The target is a bacterial SMI1/KNR4 family protein.

Target sequence: MGYNLEILNTSQVFADKKYLKEFKFANGKSFPHSYQSFATQFGWGRVLNNYLIYIPLNPQFHDSWQNAREHIKSIYMNDIDEYIDYYPDESLNLMKRMEPFAKSESGYYLFWDIYSEDSPNEFNIYATDFVGDIYLLGKDLFEVFYNLTNDTKILKECFNRTPWPKTFEGFTSIY

Starting antibody Fv, numbered sequentially along each chain: VH: QITLKESGPTLVKPTQTLTLTCTVSGFSLTDYGVHWIRQPPGKALEWLGVIYRNGYTRYNAAFMSRLTITKDNSKNQVVLTMNNMDPVDTATYYCARSERGNSYFDYWGQGTLVTVSS VL: DIQMTQSPSSLSASVGDRVTITCKASQDLYKSLAWYQQKPGKAPKLLIYDRYTRATGVPDRFSGSGYGTDFTFTISSLQPEDIATYFCQQDYRLPYTFGQGTKLEIK

Predicted structure:
């Protein structure tokens, strides 16, 4: 399972396969299969010239999924009252249960709804800017890449722009 | 070409209301947030507030009681209104844009110096 | 409010020198720090965001690093056109706050 991305540079930083297989969220579910495939096939880098998909690494690294997750959660879990006027109640409830895994360089954060059941071994993926927008981007990570790199209804309605490029630029360092 | 330009009075008397207009070109106010930032002479920049693409606003709490930011998407204009001006409000006022929920500013206006004095 | 403290306040260096400016925050920012260049009489220009990502068109000689409360901005080989004041900005919590600036001059 994979998406055809033009590799501009090969990553030197990859997720630990054992950690990917063994990790469980609080609800007992594992990482979705599309994410595990991405994290072992591509590694740490810039995807679609706009997206940083955090992967599990040594938690001492600033850019590890473990650190990024806690930081992004602190934005919305600790300051939820700051966002109450921007979102309807059902969206706020959704945000409280979601698990972050990526940030776009254009101001969006990507989340899994780890309670979604629309696809086996996958989670629905949402994007929000924490100022009123929340979009369903796809049912797995490769569908999200398709929707962001082609002239899709989702790309037009959510972002109103031309498709992002089908590229991966691996990073040679981790911090 | 992306530009932002501040316009309005350069001299304001104490207690008066300041109104500044930011006119934008090369992008849509329905796609980007616009912030107001000022720099008092010889001091650090101070973030004043933002109006997002969807019309929601956030303000620096220090100015919140006397600060209003509005916009007209069709006129490409963002307006800063600041009541009860004081000499300490003398500063260069900038408008700057950010992508959606980003809070760093990729394009800035040239700024306009506003002097508050009797 | 998160206090941002830059060092040094001013700096003189020769063309080709490595220049380092630091920015310290009163609270943990994770990696939410940007750097700007402001030339005399001009608007600020974004150089770096998320502590080390160069904005489009910014030369490779400009770099950033740091995490938490301590951040560094580096010009690897100073050029004459780099005369400016440089600012850090945190974008972690409202209100967003800026360092007081570092004025860079050429000897």
């Amino acid at each position: 399972m994979g998406y055809n991305l033009e590799i501009l540079n090969t990553s030197q930083v990859f997720a630990d396969k054992k950690y990917l297989k063994e990790f469980k969220f609080a609800n007992g579910k594992s990482f979705p299969h599309s994410y595990q495939s991405f994290a072992t096939q591509f590694g740490w880098g810039r995807v679609l010239n706009n997206y940083l998909i955090y992967i599990p690494l040594n938690p001492q690294f600033h850019d590890s999924w473990q650190n990024a997750r806690e930081h992004i959660k602190s934005i919305y879990m600790n300051d939820i009252d700051e966002y109450i006027d921007y979102y309807p109640d059902e969206s706020l409830n959704l945000m409280k249960r979601m698990e972050p895994f990526a940030k776009s360089e254009s101001g969006y954060y990507l989340f899994w709804d780890i309670y979604s059941e629309d696809s086996p071994n996958e989670f629905n993926i949402y994007a929000t800017d924490f100022v009123g927008d929340i979009y369903l981007l796809g049912k797995d990570l490769f569908e999200v890449f398709y929707n962001l790199t082609n002239d899709t209804k989702i790309l037009k309605e959510c972002f109103n722009r031309t498709p992002w490029p089908k590229t991966f630029e691996g990073f040679t360092s981790i911090y | 070409q992306i530009t932002l330009k501040e316009s309005g009075p350069t001299l304001v008397k104490p207690t008066q209301t300041l109104t500044l207009t930011c006119t934008v070109s090369g992008f849509s106010l329905t796609d980007y947030g616009v912030h107001w930032i000022r720099q008092p002479p010889g001091k650090a920049l101070e973030w004043l507030g933002v109006i997002y693409r969807n019309g929601y606003t956030r303000y620096n709490a220090a100015f919140m009681s006397r600060l209003t930011i509005t916009k007209d998407n069709s006129k490409n204009q963002v307006v800063l209104t600041m009541n009860n001006m004081d000499p300490v409000d003398t500063a260069t006022y900038y408008c700057a844009r950010s992508e959606r929920g980003n809070s760093y500013f990729d394009y800035w206006g040239q700024g306009t110096l506003v002097t508050v004095s009797s | 409010d998160i206090q941002m403290t830059q060092s040094p306040s001013s700096l003189s260096a020769s063309v080709g020198d490595r220049v380092t400016i630091t920015c310290k925050a009163s609270q943990d920012l994770y990696k939410s720090l940007a750097w700007y260049q402001q030339k005399p009489g001009k608007a600020p220009k974004l150089l770096i965001y998320d502590r080390y990502t160069r904005a489009t068109g910014v030369p490779d000689r400009f770099s950033g690093s740091g995490y938490g409360t301590d951040f560094t901005f580096t010009i690897s080989s100073l050029q004459p056109e780099d005369i400016a004041t440089y600012f850090c900005q945190q974008d972690y919590r409202l209100p967003y706050t800026f360092g007081q600036g570092t004025k860079l001059e050429i000897k």

All structures and binding outcomes here are computed predictions, with no laboratory measurements behind them.

Light-chain Tyr92 in CDR-L3 just grazes the target's His71 and Ser74. What follows from mutating Tyr92 to Asn?

Result: The mutant scores below the starting design, which is kept. It has no reliable modelled pose, so it is only an inference that the large ring covers this helical patch better than a short amide can.

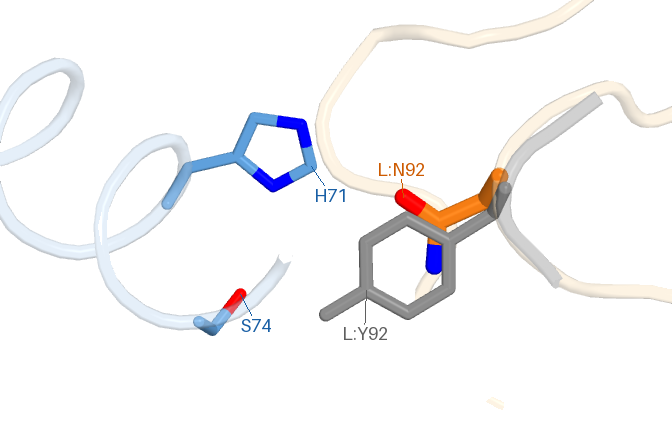
Light-chain Tyr92 to Asn near target His71 and Ser74, with the old side chain gray, the new one orange and target residues blue. Dashes in these pictures mark polar contacts in a single prediction; a bond that most other predictions lack is treated as absent in the text.

Heavy-chain Tyr52 in CDR-H2 rests against the target's Val131. How does the mutation Tyr52 to Phe fare?

Result: It is predicted to bind worse, and Tyr stays. The mutant cannot be placed with confidence, but Phe lacks only the hydroxyl, which suggests that this group contributes something the packing contact does not reveal.

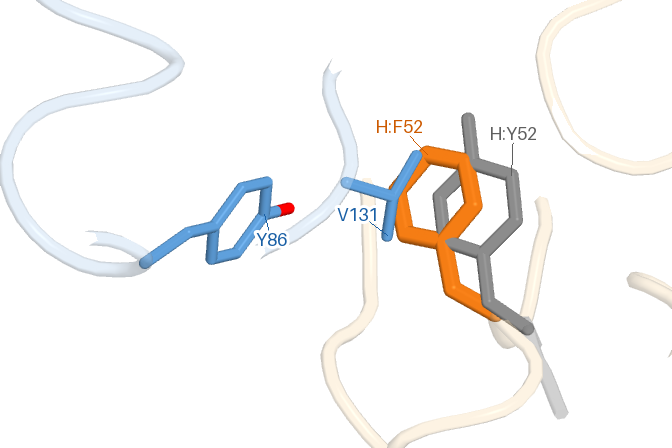
Heavy-chain Tyr52 to Phe, with target Tyr86 and Val131.

In the same loop, heavy-chain Tyr56 lies against the target's Tyr86. What does changing Tyr56 to Gly do?

Result: The mutation is predicted to diminish binding greatly and is dropped. No dependable pose emerges. Gly removes the ring that meets the target and may also loosen the loop.

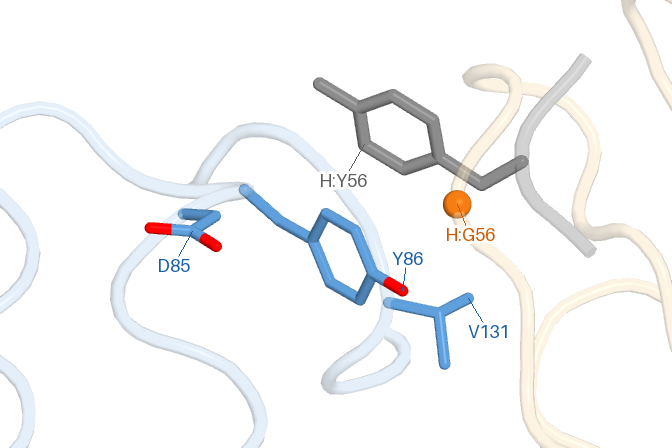
Heavy-chain Tyr56 to Gly, with target Asp85, Tyr86 and Val131.

Heavy-chain Arg100 in CDR-H3 forms a salt bridge with the target's Asp133, leans on its Tyr108, and hydrogen-bonds to its Tyr108, Tyr135 and Cys158 backbone. What is the effect of Arg100 to Pro?

Result: The mutant scores about level with the starting design and is not adopted. Pro fits against target Tyr108 and Asp129, while heavy-chain Arg53 gains a hydrogen bond to the former and a salt bridge to the latter. These gains may offset the lost bonds.

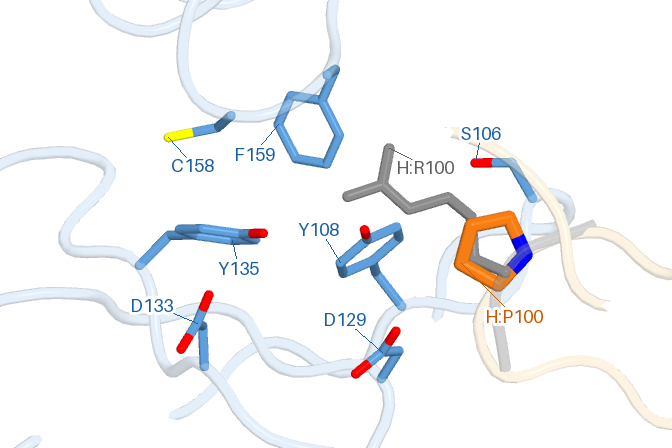
Heavy-chain Arg100 to Pro, with target Tyr108, Asp129, Asp133, Tyr135 and Cys158.

What about heavy-chain Arg100 to Asn, replacing the same side chain that reaches target Tyr108, Asp133, Tyr135 and Cys158?

Result: This mutant is far superior by the score and becomes the best design so far. Asn hydrogen-bonds to target Asp129, and heavy-chain Arg53 to target Tyr108, although some contacts with target Glu105 and Gly107 disappear. Both Pro and Asn may make room for Arg53, but only Asn adds a polar side chain, which could explain its advantage.

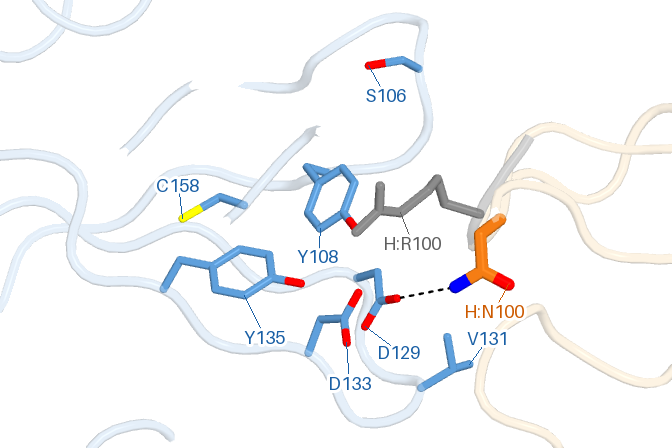
Heavy-chain Arg100 to Asn, with target Ser106, Tyr108, Asp129 and Asp133.

Light-chain Tyr30 in CDR-L1 now touches the target's His62 and His71 and hydrogen-bonds to the His62 backbone. How does Tyr30 to Leu compare?

Result: It scores far below the best design so far, so Tyr remains. The pose is too uncertain to interpret, but Leu has neither the hydroxyl nor the flat ring that probably suits these histidines.

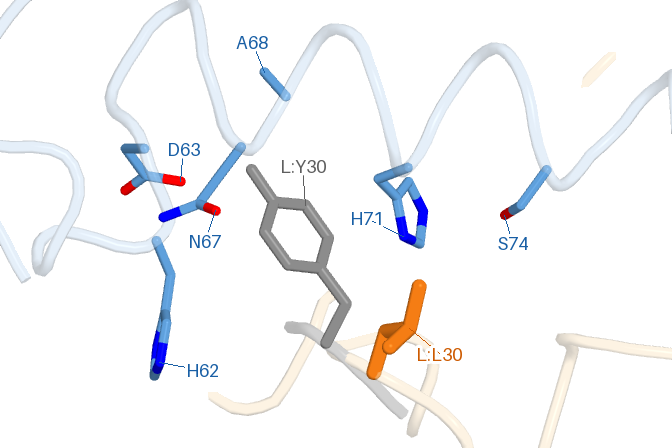
Light-chain Tyr30 to Leu, with target His62, Ala68 and His71.

Heavy-chain Asn102 in CDR-H3 hydrogen-bonds to the backbone of the target's Glu105. What happens with Asn102 to Tyr?

Result: Predicted binding is much worse, and the mutation is discarded. Tyr keeps a bond to that backbone and spreads over target Glu105, Ser106 and Gly107. However, heavy-chain Glu99 loses contact with target Ser106, and heavy-chain Arg58 loses its salt bridge to target Glu82. The added bulk may disturb the surrounding fit.

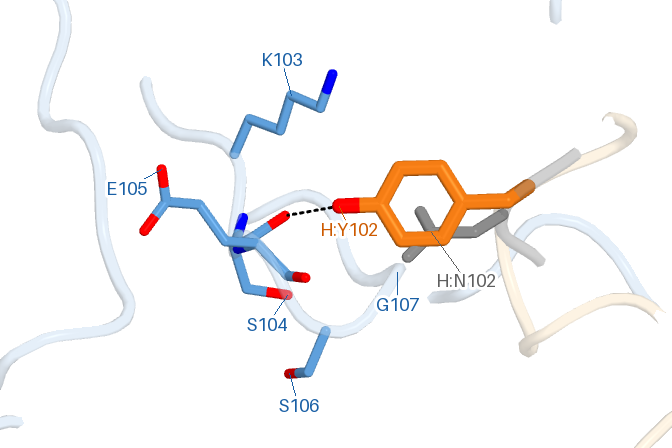
Heavy-chain Asn102 to Tyr, with target Glu105, Ser106 and Gly107.

Light-chain Leu29 in CDR-L1 makes no lasting contact with the target. What comes of Leu29 to Ile?

Result: The mutation is predicted to boost binding greatly and is carried forward. Ile itself only brushes target His71, but light-chain Lys31 now lies against that histidine and light-chain Ser32 hydrogen-bonds to it, while some polar contacts elsewhere are lost. Branching closer to the backbone may reshape the loop so that these neighbours meet the target better.

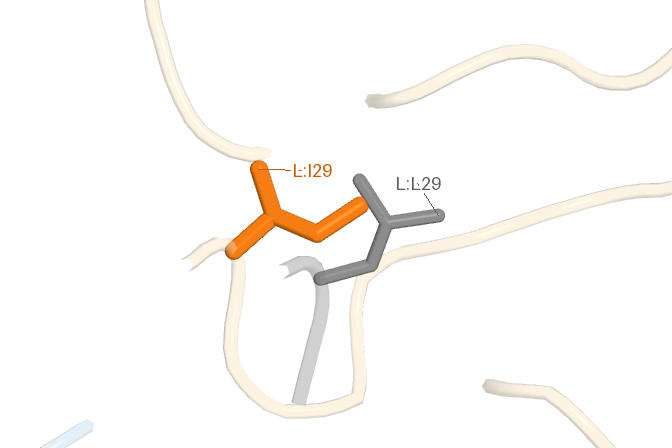
Light-chain Leu29 to Ile, with no target residue near enough to draw.

Light-chain Tyr92 now lies across the target's His71, Ser74 and Ile75 and hydrogen-bonds to Ser74. How does Tyr92 to Asn fare in this setting?

Result: The mutant is far inferior by the score and is set aside. Asn scarcely reaches target His71, and light-chain Lys31 and Ser32 lose their hold on that residue. The ring appears both to cover the helix and to support the contacts of CDR-L1.

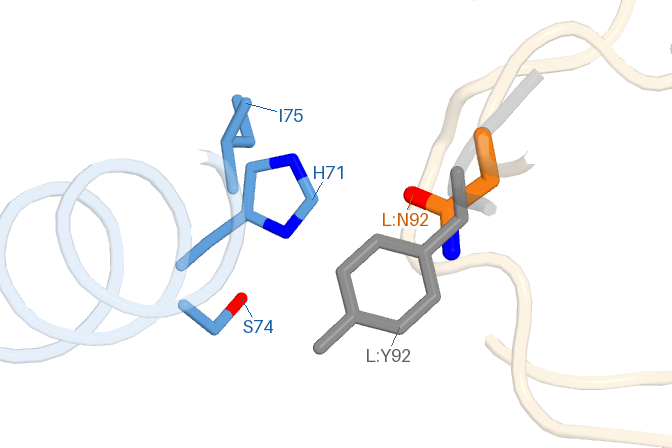
Light-chain Tyr92 to Asn, with target His71, Ser74 and Ile75.

Heavy-chain Tyr52 still sits against the target's Val131. What does Tyr52 to Val do?

Result: It is predicted to bind far worse and is not kept. There is no trustworthy pose to inspect. Since Phe also scores below Tyr, the site seems to need the whole phenol group, beyond simple hydrophobicity.

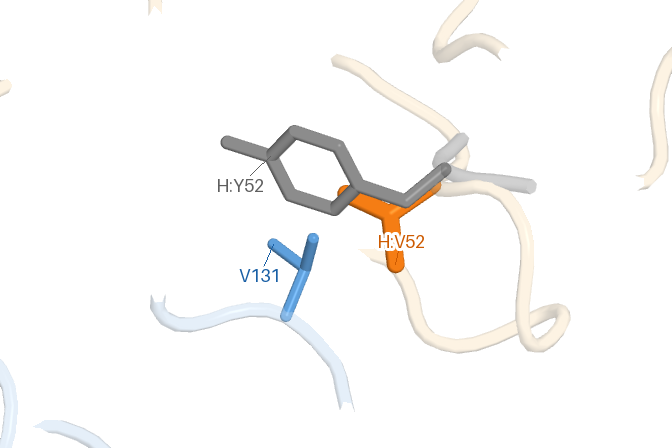
Heavy-chain Tyr52 to Val, overlaid on the earlier design's pose beside target Val131.

Light-chain Lys31 hydrogen-bonds to the target's Tyr54 and rests on its His71. What follows from reversing the charge with Lys31 to Asp?

Result: Predicted binding is essentially unchanged, and Lys is retained. Asp trades the old contacts for a hydrogen bond to target His71, which suggests that a positive charge is not essential here.

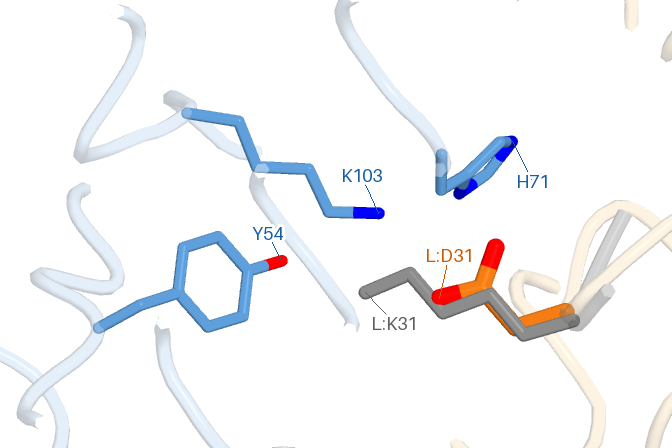
Light-chain Lys31 to Asp, with target Tyr54, His71 and Lys103.

Heavy-chain Gly101 in CDR-H3 makes only glancing contact with the target's Gly107 and Asp129. How does Gly101 to His compare?

Result: The mutant scores below the best design so far, so Gly stays. His nestles against target Tyr109, Asp129 and Phe130, and its backbone bonds to that of target Gly107. These added contacts do not explain the decline; perhaps the loop needs the conformational freedom of Gly.

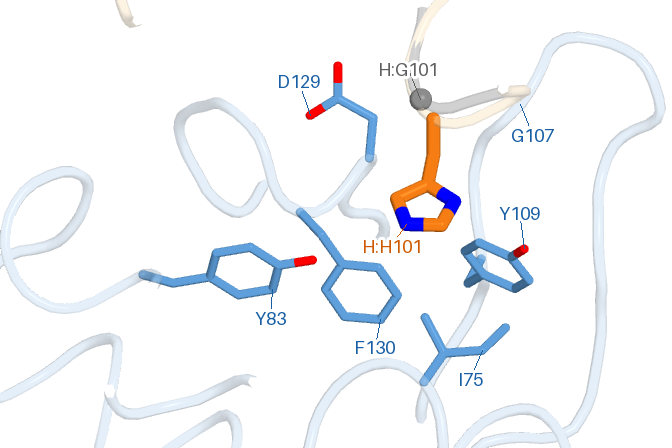
Heavy-chain Gly101 to His, with target Gly107, Tyr109, Asp129 and Phe130.

At this stage, light-chain Tyr30 leans on the target's His71. What is the effect of Tyr30 to Gln?

Result: It is predicted to diminish binding sharply and is rejected. Gln touches and hydrogen-bonds to target His71, but light-chain Ser32 loses its own bond there, and light-chain Tyr92 parts from target Ile75. Together with the Leu mutant, this points to a need for an aromatic ring.

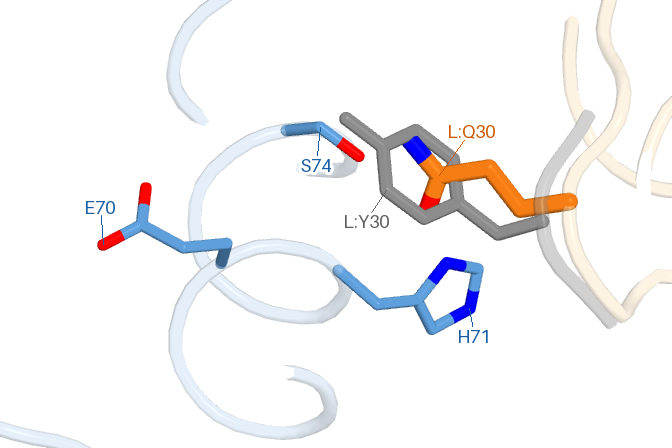
Light-chain Tyr30 to Gln, with target Glu70, His71 and Ser74.

Heavy-chain Asn102 still bonds to the backbone of target Glu105. What happens with Asn102 to Gly?

Result: The score falls far below that of the best design so far, and Asn is kept. Gly has no persistent contact, and heavy-chain Asn100 shifts from target Ser106 and Tyr108 to target Asp129. With Tyr also disfavored, a compact polar side chain seems best suited to holding this loop in place.

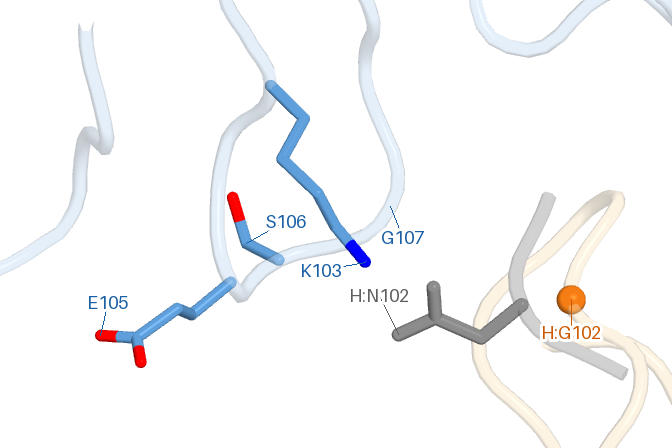
Heavy-chain Asn102 to Gly, with target Lys103, Glu105, Ser106 and Gly107.

Light-chain Arg93 in CDR-L3 hydrogen-bonds to the backbone of target Ser74 and lies against target Asn78. What comes of Arg93 to Ala?

Result: By the score this mutant is greatly inferior, and it goes no further. The antibody shifts, with Ala meeting target Met1 and heavy-chain Thr57 and Arg58 leaving target Tyr86. The long Arg side chain may help set the orientation of the whole binder.

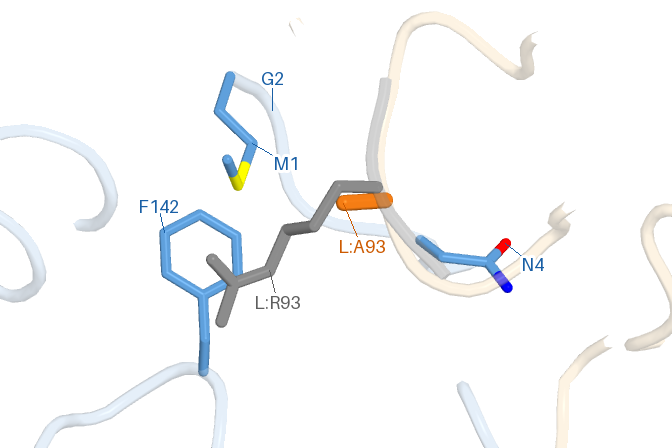
Light-chain Arg93 to Ala, with the old binder overlaid on the new pose near target Met1, Gly2, Asn4 and Phe142.

Light-chain Ile29 lightly touches the target's His71. How does Ile29 to Lys fare?

Result: It is predicted to bind much worse, so Ile remains. Lys finds no stable partner, light-chain Lys31 and Ser32 lose their hydrogen bonds to the target, and light-chain Asp50 ends up near the like-charged target Glu105. Position 29 probably supports the loop from within, a role poorly suited to a charged side chain.

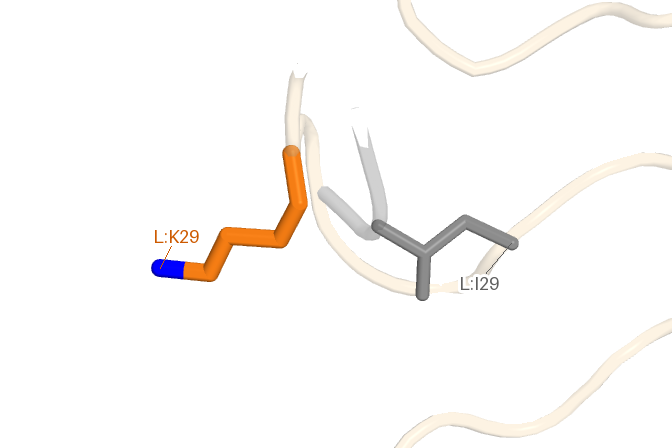
Light-chain Ile29 to Lys, with no target residue close enough to show.

Heavy-chain Ser103 in CDR-H3 has no consistent contact with the target. What does Ser103 to Arg do?

Result: The mutant scores above the best design so far and replaces it. Arg forms a salt bridge with target Asp79, while heavy-chain Arg58 settles against target Glu82 and gives up its bond to the backbone of target Phe130. The gain likely comes from a long, positive side chain reaching an acid that Ser cannot.

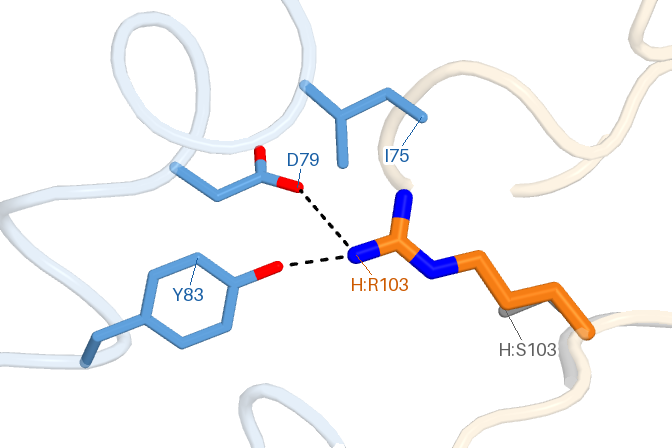
Heavy-chain Ser103 to Arg, with target Ile75, Asp79 and Tyr83.

The best design overall combines heavy-chain Arg100 to Asn, light-chain Leu29 to Ile and heavy-chain Ser103 to Arg. It is predicted to bind far better than the start, and its interface is modelled with confidence.

Final sequence: VH: QITLKESGPTLVKPTQTLTLTCTVSGFSLTDYGVHWIRQPPGKALEWLGVIYRNGYTRYNAAFMSRLTITKDNSKNQVVLTMNNMDPVDTATYYCARSENGNRYFDYWGQGTLVTVSS VL: DIQMTQSPSSLSASVGDRVTITCKASQDIYKSLAWYQQKPGKAPKLLIYDRYTRATGVPDRFSGSGYGTDFTFTISSLQPEDIATYFCQQDYRLPYTFGQGTKLEIK

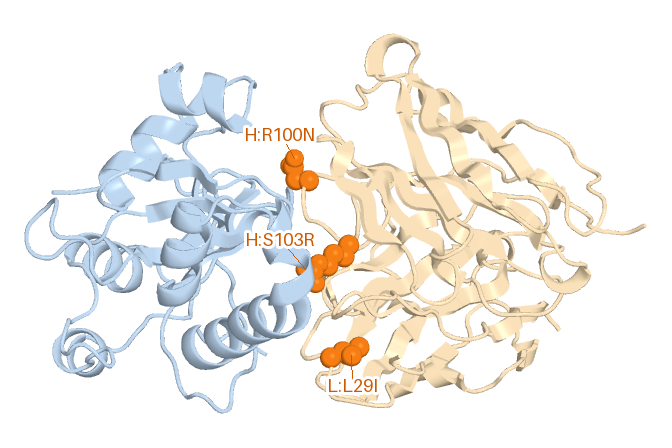
The whole final complex, with the target pale blue, the binder pale orange and the side chains that differ from the start as orange spheres.

Against this target, the predictions favor tyrosines at light-chain positions 30 and 92, covering the target helix around His71 and Ser74, and at heavy-chain positions 52 and 56, meeting target Val131 and Tyr86. In CDR-H3 they favor compact Asn100, Gly101 and Asn102 along the target's Glu105 to Tyr108, followed by Arg103 reaching target Asp79. Light-chain Ile29 and Arg93 are also preferred, probably for loop shape and orientation, whereas light-chain position 31 accepts either Lys or Asp.

The final model also pairs heavy-chain Arg53 with target Asp129 and Asp133, light-chain Arg51 with target Asp63, and light-chain Asp50 with target Lys103, though no mutant tests these salt bridges directly. The predictions argue against replacing the tested tyrosines, putting Lys at light-chain position 29, trimming light-chain Arg93 or heavy-chain Asn102, and placing bulky rings at heavy-chain positions 101 and 102, even where those rings add contacts.